Designing a nanobody against an autophagy-related protein

The target is an autophagy-related protein from an unclassified Symploca, or possibly one domain of it.

Target sequence: MHFEVRFADFLKMLSKYPDRVPVIVEKSEGSMMPDLDKPKYFVPATLTVSAFIYTIRVRLNLAEEKDLSFLIKKKVITDISNTMETIYSEYEDEDGFLYIAYS

Starting nanobody, our first incumbent: EVQLVESGGGLVQAGGSLRLSCAASGSILSDYTTRWYRQAPGKQRELVASISRNGNIIYVDSVKGRFTISRDNAENTLYLQMNSLKPEDTAVYYCWDMVLNYGGEPYWGQGTQVTVSS

A model of the two together, with the target as the first chain:
């Protein structure tokens, strides 16, 4: 995806859905987890981190016993009761996306 | 309860300048992403500028180099400095705060009208 097209789409989405947060989800470096088929999410600001982890688990079709963790800047998110707006406000990247890795 | 009160709008000739202010109460603006949006007659509301908790700033292309978003943490106030104004900047300008109300929605100000005459 070209940066200019992605950024234009991002601006349109922020205008249309100010109550959502834009997130890029990618596999953590060195993780043995499956690849995710869709990396870009525009999630409700009220969604908890734990609820979003569950969404990603479903998309990865993980077995019930398999643990999934989210990382930001290589650090595991431990307080998964926080809302997506809280972690977005703290960790938003300069391009306007929140980048989350899974492992 | 969060309240956002915009001020500083008005009528200005093309090429002129205005500074918009958004005074906040009930929320600490430096704890959240805060933004300016605008809505021109007959058009959908669009993002103008965004400033994150950590000070990362984003502008829509049409205002880059002309508008400056800033935040005064001591005054709990968001600003939009608008220079080299064009008639296409005519709109109601809204302050926006990512902090969520009781219904799970972000807060909006009531807006301030900016009219740029040619």
């Amino acid at each position: 995806m070209h940066f200019e097209v992605r950024f234009a789409d991002f601006l349109k989405m922020l205008s249309k859905y100010p109550d959502r947060v834009p997130v890029i989800v990618e596999k953590s470096e060195g993780s043995m987890m499956p690849d995710l088929d869709k990396p870009k999410y525009f999630v409700p600001a009220t969604l908890t981190v734990s609820a979003f982890i569950y969404t990603i688990r479903v998309r990865l079709n993980l077995a019930e016993e398999k643990d999934l963790s989210f990382l930001i800047k290589k650090k595991v998110i431990t307080d998964i009761s926080n809302t997506m707006e809280t972690i977005y406000s703290e960790y938003e990247d300069e391009d306007g996306f929140l980048y989350i890795a899974y492992s | 309860e969060v309240q956002l009160v915009e001020s500083g709008g008005g009528l200005v000739q093309a090429g002129g300048s205005l500074r918009l202010s958004c005074a906040a109460s009930g929320s600490i603006l430096s704890d959240y992403t805060t933004r300016w949006y605008r809505q021109a007659p007959g058009k959908q509301r669009e993002l103008v500028a965004s400033i994150s908790r950590n000070g990362n700033i984003i502008y829509v292309d049409s205002v880059k180099g002309r508008f400056t978003i800033s935040r005064d943490n001591a005054e709990n106030t968001l600003y939009l400095q608008m220079n080299s104004l064009k008639p296409e900047d005519t709109a109601v300008y809204y302050c926006w705060d990512m902090v969520l109300n009781y219904g799970g929605e972000p807060y909006w100000g009531q807006g301030t009208q900016v009219t740029v005459s040619s």

The site includes a helical stretch of the target from Phe7 to Lys16, another from Glu85 to Tyr91, and nearby loops. Numbering runs sequentially along each chain, without an antibody scheme. All structures and effects on binding here are a prediction model's best guesses, not measurements.

1. Q: In CDR1, the binder's Tyr32 rests on target Glu85, while Tyr102 in CDR3 has no steady partner. Is leucine in place of Tyr32, with arginine in place of Tyr102, favourable for binding? A: Yes, it is predicted to be, and this variant becomes the incumbent. Leu32 lies against target Glu85, Thr86 and Ser89, and Arg102 touches Thr46 and forms a salt bridge with Glu85. The binder's Thr33 moves its hydrogen bond from Glu92 to Ser89, and its Arg35 gains one to the Pro18 backbone. Better fit along the helix or charge pairing could explain the gain.

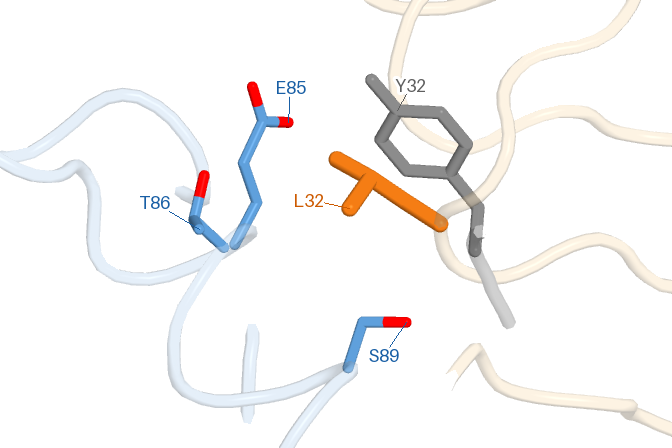
Leucine in place of Tyr32 beside target Glu85, Thr86 and Ser89, with the old side chain gray, the new one orange and target residues blue. These views use one predicted model apiece and draw its polar contacts as dashes; some don't hold up in repeat predictions, and the text doesn't count them.

2. Q: The binder's Leu32 lies along that helix, and Ile58 in CDR2 touches target Phe7 and Phe10. Would valine in place of both bind more weakly than the incumbent, or more strongly? A: Far more weakly, the model predicts, and it finds no reliable pose. Shorter side chains may leave gaps, though either replacement could be responsible.

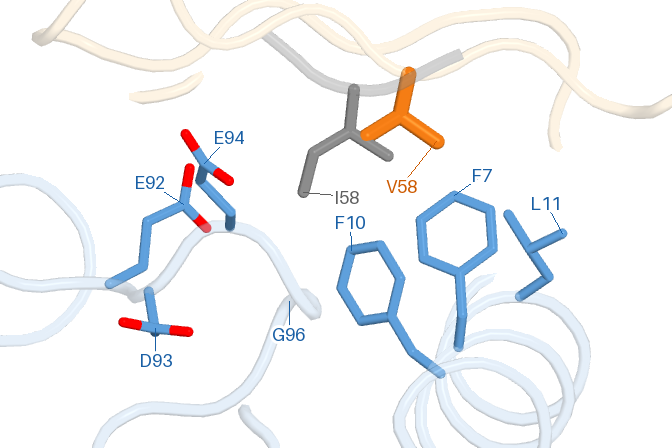
Valine in place of Ile58, near target Phe7, Phe10 and Glu92.

3. Q: The binder's Arg35 touches target Leu14 and hydrogen-bonds to the Pro18 backbone, while Ser52 touches Ser89 and bonds to Glu92. How would you describe the impact of glutamine in place of Arg35 and alanine in place of Ser52? A: Strongly negative, by prediction, with no convincing complex. Glutamine lacks arginine's reach and charge, and alanine has no hydroxyl, so both bonds may be at risk.

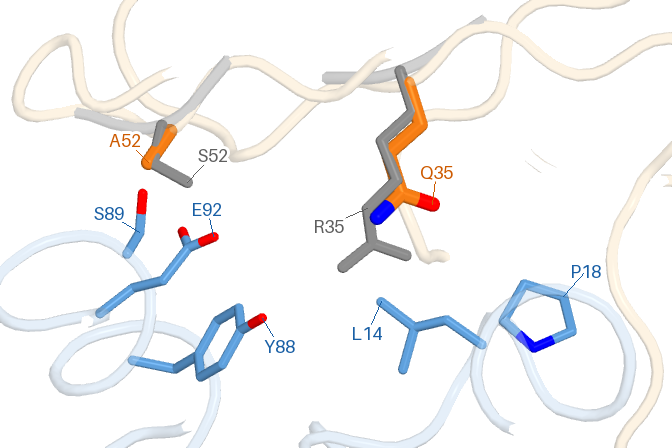
Glutamine in place of Arg35 and alanine in place of Ser52, overlaid on the earlier pose near target Leu14, Pro18 and Glu92.

4. Q: Consider tryptophan in place of the binder's Arg53, which rests on target Ser89, bonds to it backbone to backbone, and forms a salt bridge with Glu90. Does this raise, lower or preserve binding? A: It sharply lowers predicted binding, and the nanobody's placement becomes uncertain. A bulky neutral ring cannot pair with Glu90 and may crowd the helix.

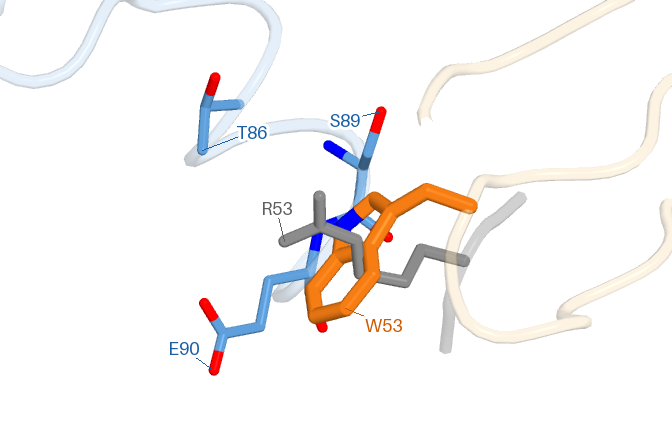
Tryptophan in place of Arg53, near target Thr86, Ser89 and Glu90.

5. Q: The binder's Ile58 touches target Phe7 and Phe10, and Met98 in CDR3 touches Glu85 and Tyr88. With lysine in place of Ile58 and proline in place of Met98, is binding tighter or looser than the incumbent's? A: Far tighter, as modelled, and both replacements carry forward. Lys58 keeps the phenylalanine contacts, reaches Glu94 and Gly96, forms a salt bridge with Glu92 and hydrogen-bonds to the Asp93 backbone. Pro98 touches only Glu85. Lysine seems well suited here, with a hydrocarbon stem for the rings and a positive tip for the acidic loop, but its contribution is not isolated.

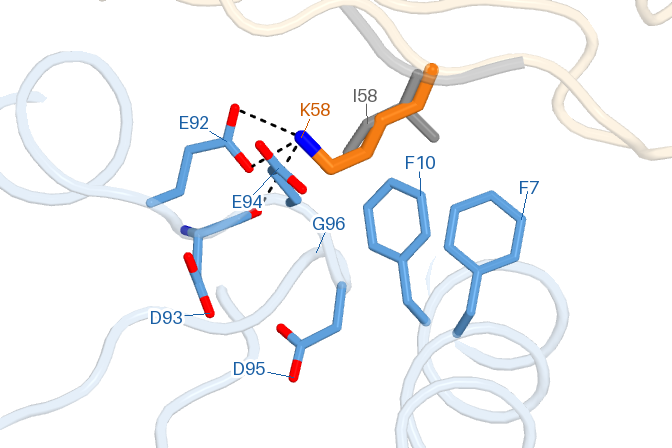
Lysine in place of Ile58, among target Phe7, Phe10, Glu92, Asp93 and Glu94.

6. Q: Could you say whether phenylalanine in place of the binder's Pro98, which touches target Glu85, is favourable? A: Yes, the prediction is favourable, giving us a new incumbent. Phe98 spreads across target Ala45, Thr46, Thr83 and Glu85. The binder's Thr33 gains a hydrogen bond to Glu85, and Leu32 regains contact with Thr86 and adds a backbone bond to Ser89. The ring probably covers surface that proline cannot reach.

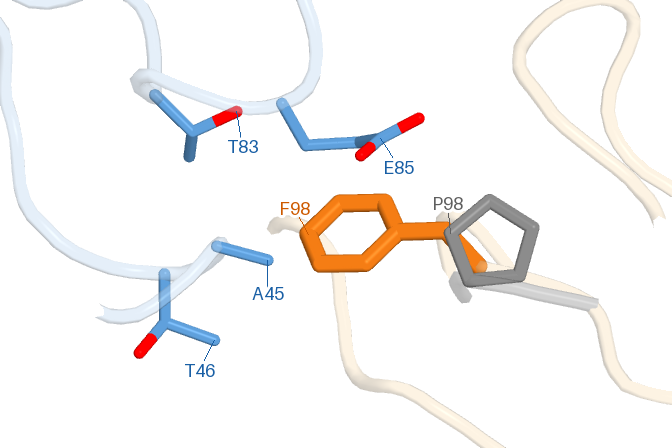
Phenylalanine in place of Pro98, beside target Ala45, Thr46, Thr83 and Glu85.

7. Q: The binder's Arg35 still meets target Leu14 and the Pro18 backbone. Would lysine in place of Arg35 bind more weakly or more strongly? A: Much more weakly, in the computation, which yields no trustworthy pose. Lysine keeps the positive charge, so the position probably needs arginine's length or its flat, hydrogen-bonding guanidinium group.

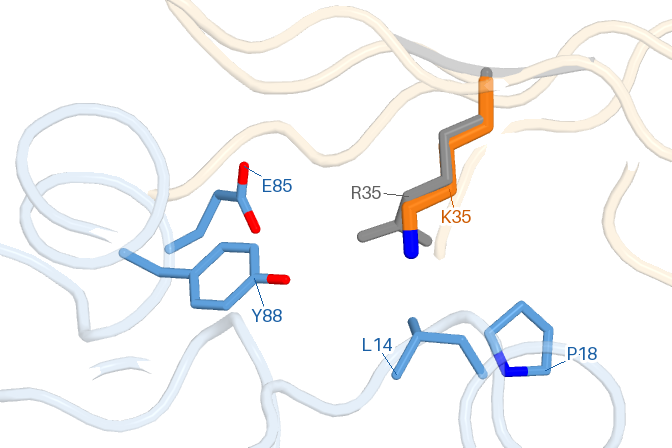
Lysine in place of Arg35, overlaid on the earlier pose near target Leu14 and Pro18.

8. Q: The binder's Leu32 touches target Thr86 and Ser89, with a backbone bond to the latter, and Arg35 meets Leu14 and Pro18. What is the impact of isoleucine in place of Leu32 with lysine in place of Arg35? A: The expected impact is very negative, and the docking is unresolved. Lys35 alone does as much, so we learn little about isoleucine.

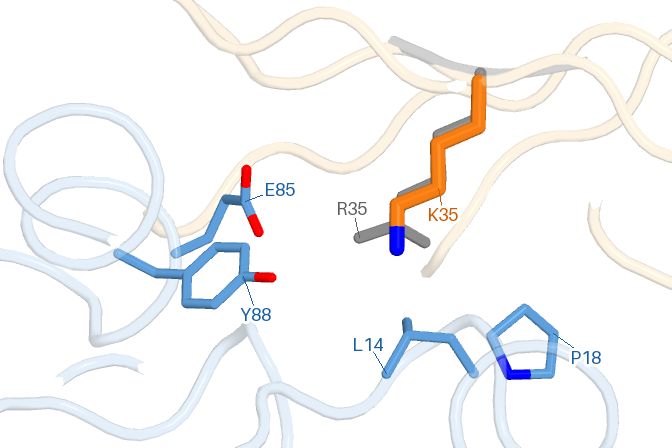
Lysine in place of Arg35 in this paired variant, overlaid on the earlier pose near target Leu14 and Pro18.

9. Q: Consider threonine in place of both the binder's Arg35, at target Leu14 and Pro18, and Arg53, at Ser89 and Glu90. Does binding rise, fall or hold? A: It is predicted to fall steeply, with no dependable arrangement of the chains. Threonine is neutral and probably too short to stand in for either arginine, though we cannot separate the effects.

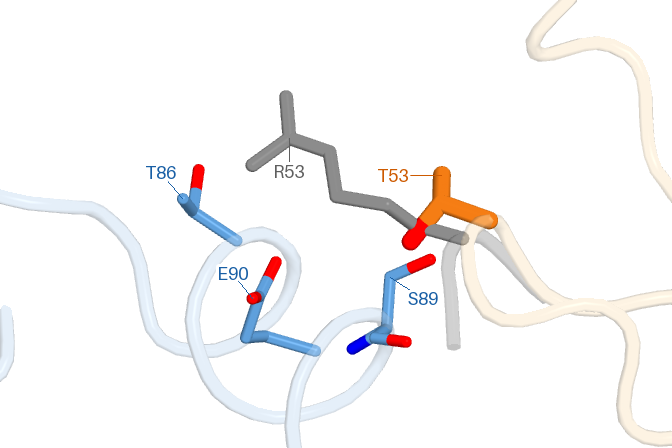
Threonine in place of Arg53, overlaid on the earlier pose near target Ser89 and Glu90.

10. Q: The binder's Thr33 hydrogen-bonds to target Glu85 and Ser89, while Ser52 touches Ser89 and bonds to Glu92. Is the variant with phenylalanine in place of Thr33 and tyrosine in place of Ser52 tighter or looser? A: Far looser, by prediction, and the model cannot place it with confidence. Large rings may not fit where small hydroxyl side chains sit close against the target.

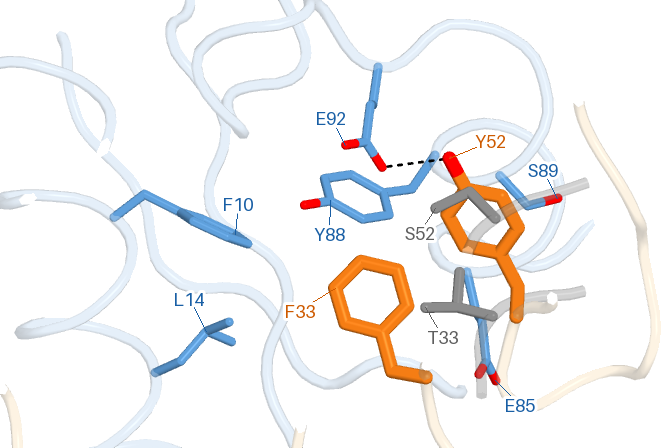
Phenylalanine in place of Thr33 and tyrosine in place of Ser52, near target Glu85, Tyr88, Ser89 and Glu92.

11. Q: The binder's Ser52 bonds to target Glu92, and Pro106 in CDR3 rests on Asp19. Is tyrosine in place of Ser52, with phenylalanine in place of Pro106, favourable? A: No, it is computed to be highly unfavourable, without a credible pose. Tyr52 is shared with the previous variant, which suggests crowding there, but losing proline could also reshape CDR3.

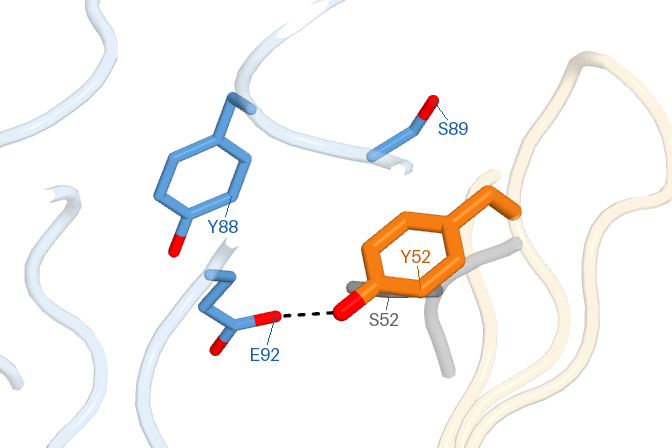
Tyrosine in place of Ser52, near target Tyr88, Ser89 and Glu92.

12. Q: The binder's Gly104 only grazes target Thr46. Would histidine in place of Gly104 bind more weakly or more strongly? A: More weakly, the model expects. His104 also just brushes Thr46, while the binder's Leu32 loses its backbone bond to Ser89 and Phe98 loses touch with Thr83. Local contacts do not explain this; perhaps the loop needs glycine's flexibility.

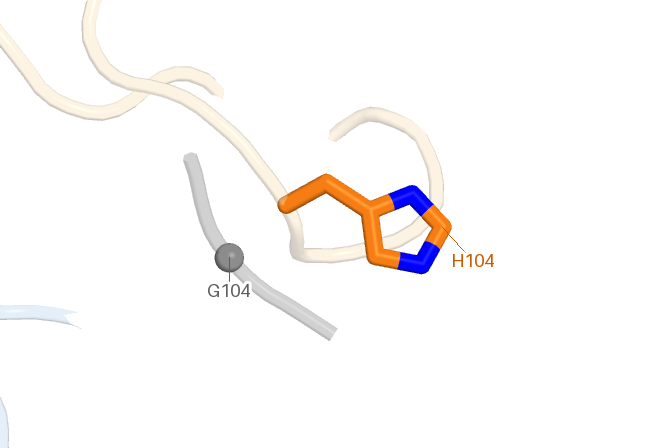
Histidine in place of Gly104, with no target residue close enough to draw.

13. Q: The binder's Arg35 meets target Leu14 and Pro18, and Asn56 lies against Glu92, bonding to its backbone. How would you describe the impact of leucine in place of Arg35 and lysine in place of Asn56? A: Severely negative, as predicted, with no settled binding mode. Leucine's side chain cannot hydrogen-bond to Pro18, and losing Arg35 may be explanation enough, so lysine's own effect is unknown.

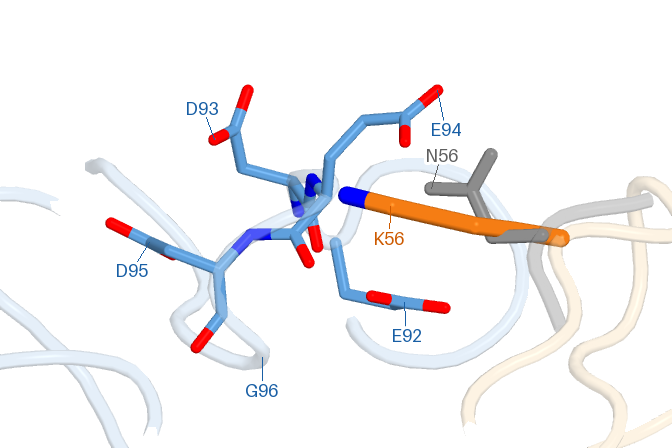
Lysine in place of Asn56, overlaid on the earlier pose near target Glu92, Asp93 and Glu94.

14. Q: Consider tyrosine in place of the binder's Phe98, which covers target Ala45, Thr46, Thr83 and Glu85, and isoleucine in place of Pro106, which touches Asp19. Is binding raised, lowered or preserved? A: Modelled binding is greatly lowered, and the pose shifts. Tyr98 now meets target Leu14, and Ile106 meets Leu11. The binder's Trp96 loses its bond to Asp19, and Leu32 its bond to Ser89. The added hydroxyl or a reshaped loop could disfavour the earlier fit.

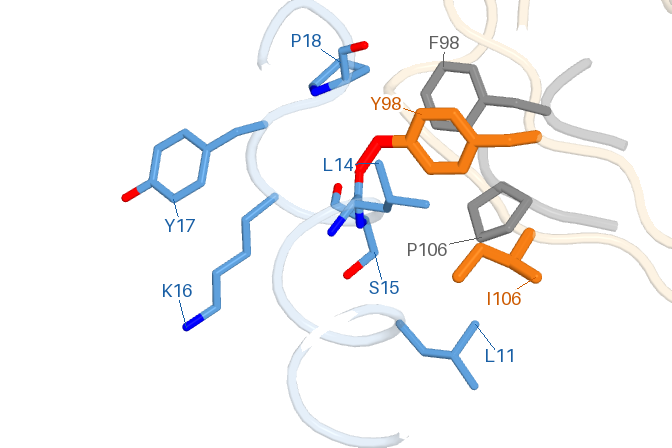
Tyrosine in place of Phe98 and isoleucine in place of Pro106 near target Leu11 and Leu14, with the old binder overlaid on the variant's pose.

15. Q: The binder's Asn54 touches target Glu90 and hydrogen-bonds to the backbones of Ser89, Glu90 and Glu92. Relative to the incumbent, is lysine in place of Asn54 tighter or looser? A: Looser, in the prediction. Lys54 forms a salt bridge with Glu90, but the backbone bonds disappear, as does Leu32's bond to Ser89. An exposed charge pair apparently cannot repay the loss of asparagine's hold on the end of the helix.

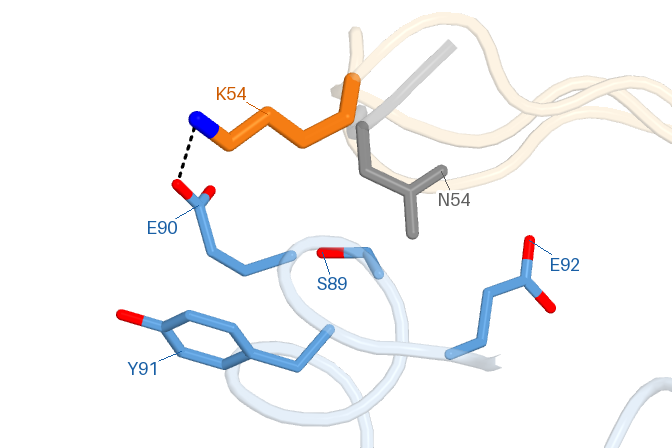
Lysine in place of Asn54, beside target Ser89, Glu90 and Glu92.

16. Q: The binder's Leu32 touches target Thr86 and Ser89, and Asn54 bonds to the backbone around Glu90. Is tyrosine in place of Leu32, with lysine in place of Asn54, favourable? A: No, predicted binding is far worse, and no clear pose emerges. The drop exceeds that with Lys54 alone, suggesting that leucine suits this helix better than tyrosine, at least in this setting.

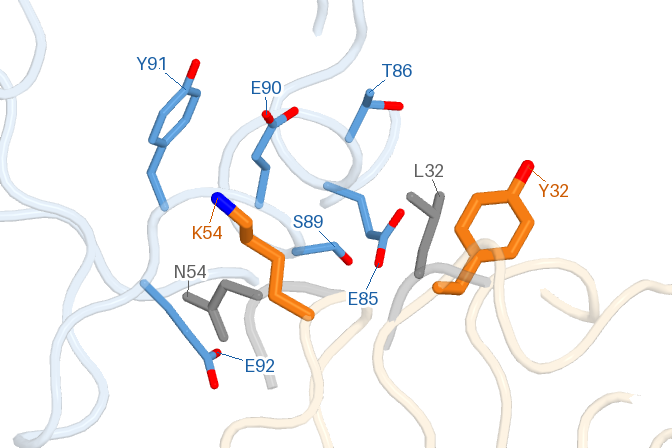
Tyrosine in place of Leu32 and lysine in place of Asn54, near target Glu85, Thr86, Ser89 and Glu90.

The best design is variant 6, which carries Leu32, Lys58, Phe98 and Arg102. It has a confidently modelled interface and is predicted to bind far better than the start.

Final sequence: EVQLVESGGGLVQAGGSLRLSCAASGSILSDLTTRWYRQAPGKQRELVASISRNGNIKYVDSVKGRFTISRDNAENTLYLQMNSLKPEDTAVYYCWDFVLNRGGEPYWGQGTQVTVSS

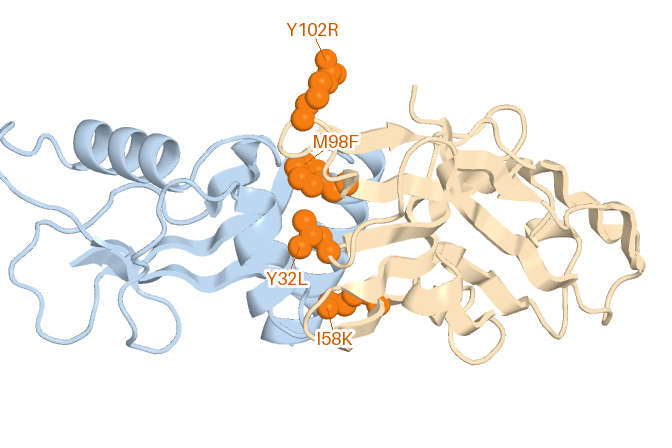
The final complex, with the target pale blue, the binder pale orange and side chains that differ from the start as orange spheres.

What does this target want? Along its Glu85 to Glu92 stretch, the predictions favor a binder with leucine at 32, small hydroxyl side chains at 33 and 52, arginine at 53 facing Glu90, and asparagines at 54 and 56 bonding to backbone. They favor lysine at 58, between the target's phenylalanines and acidic loop, and phenylalanine at 98, over Ala45, Thr46 and Thr83. At target Leu14 and Pro18 they favor arginine at 35, with Tyr37, Trp96 and Trp108 in support. The evidence is most direct for Arg35, Arg53, Asn54, Phe98 and Gly104, each examined alone; Arg102 is retained but has no steady contact in the final model.

The predictions argue against replacing Arg35, even with lysine, against trading Asn54's backbone bonds for a salt bridge, and against tryptophan at 53 or histidine at 104. Paired replacements also suggest avoiding rings at 33 and 52 and leaving Pro106 alone.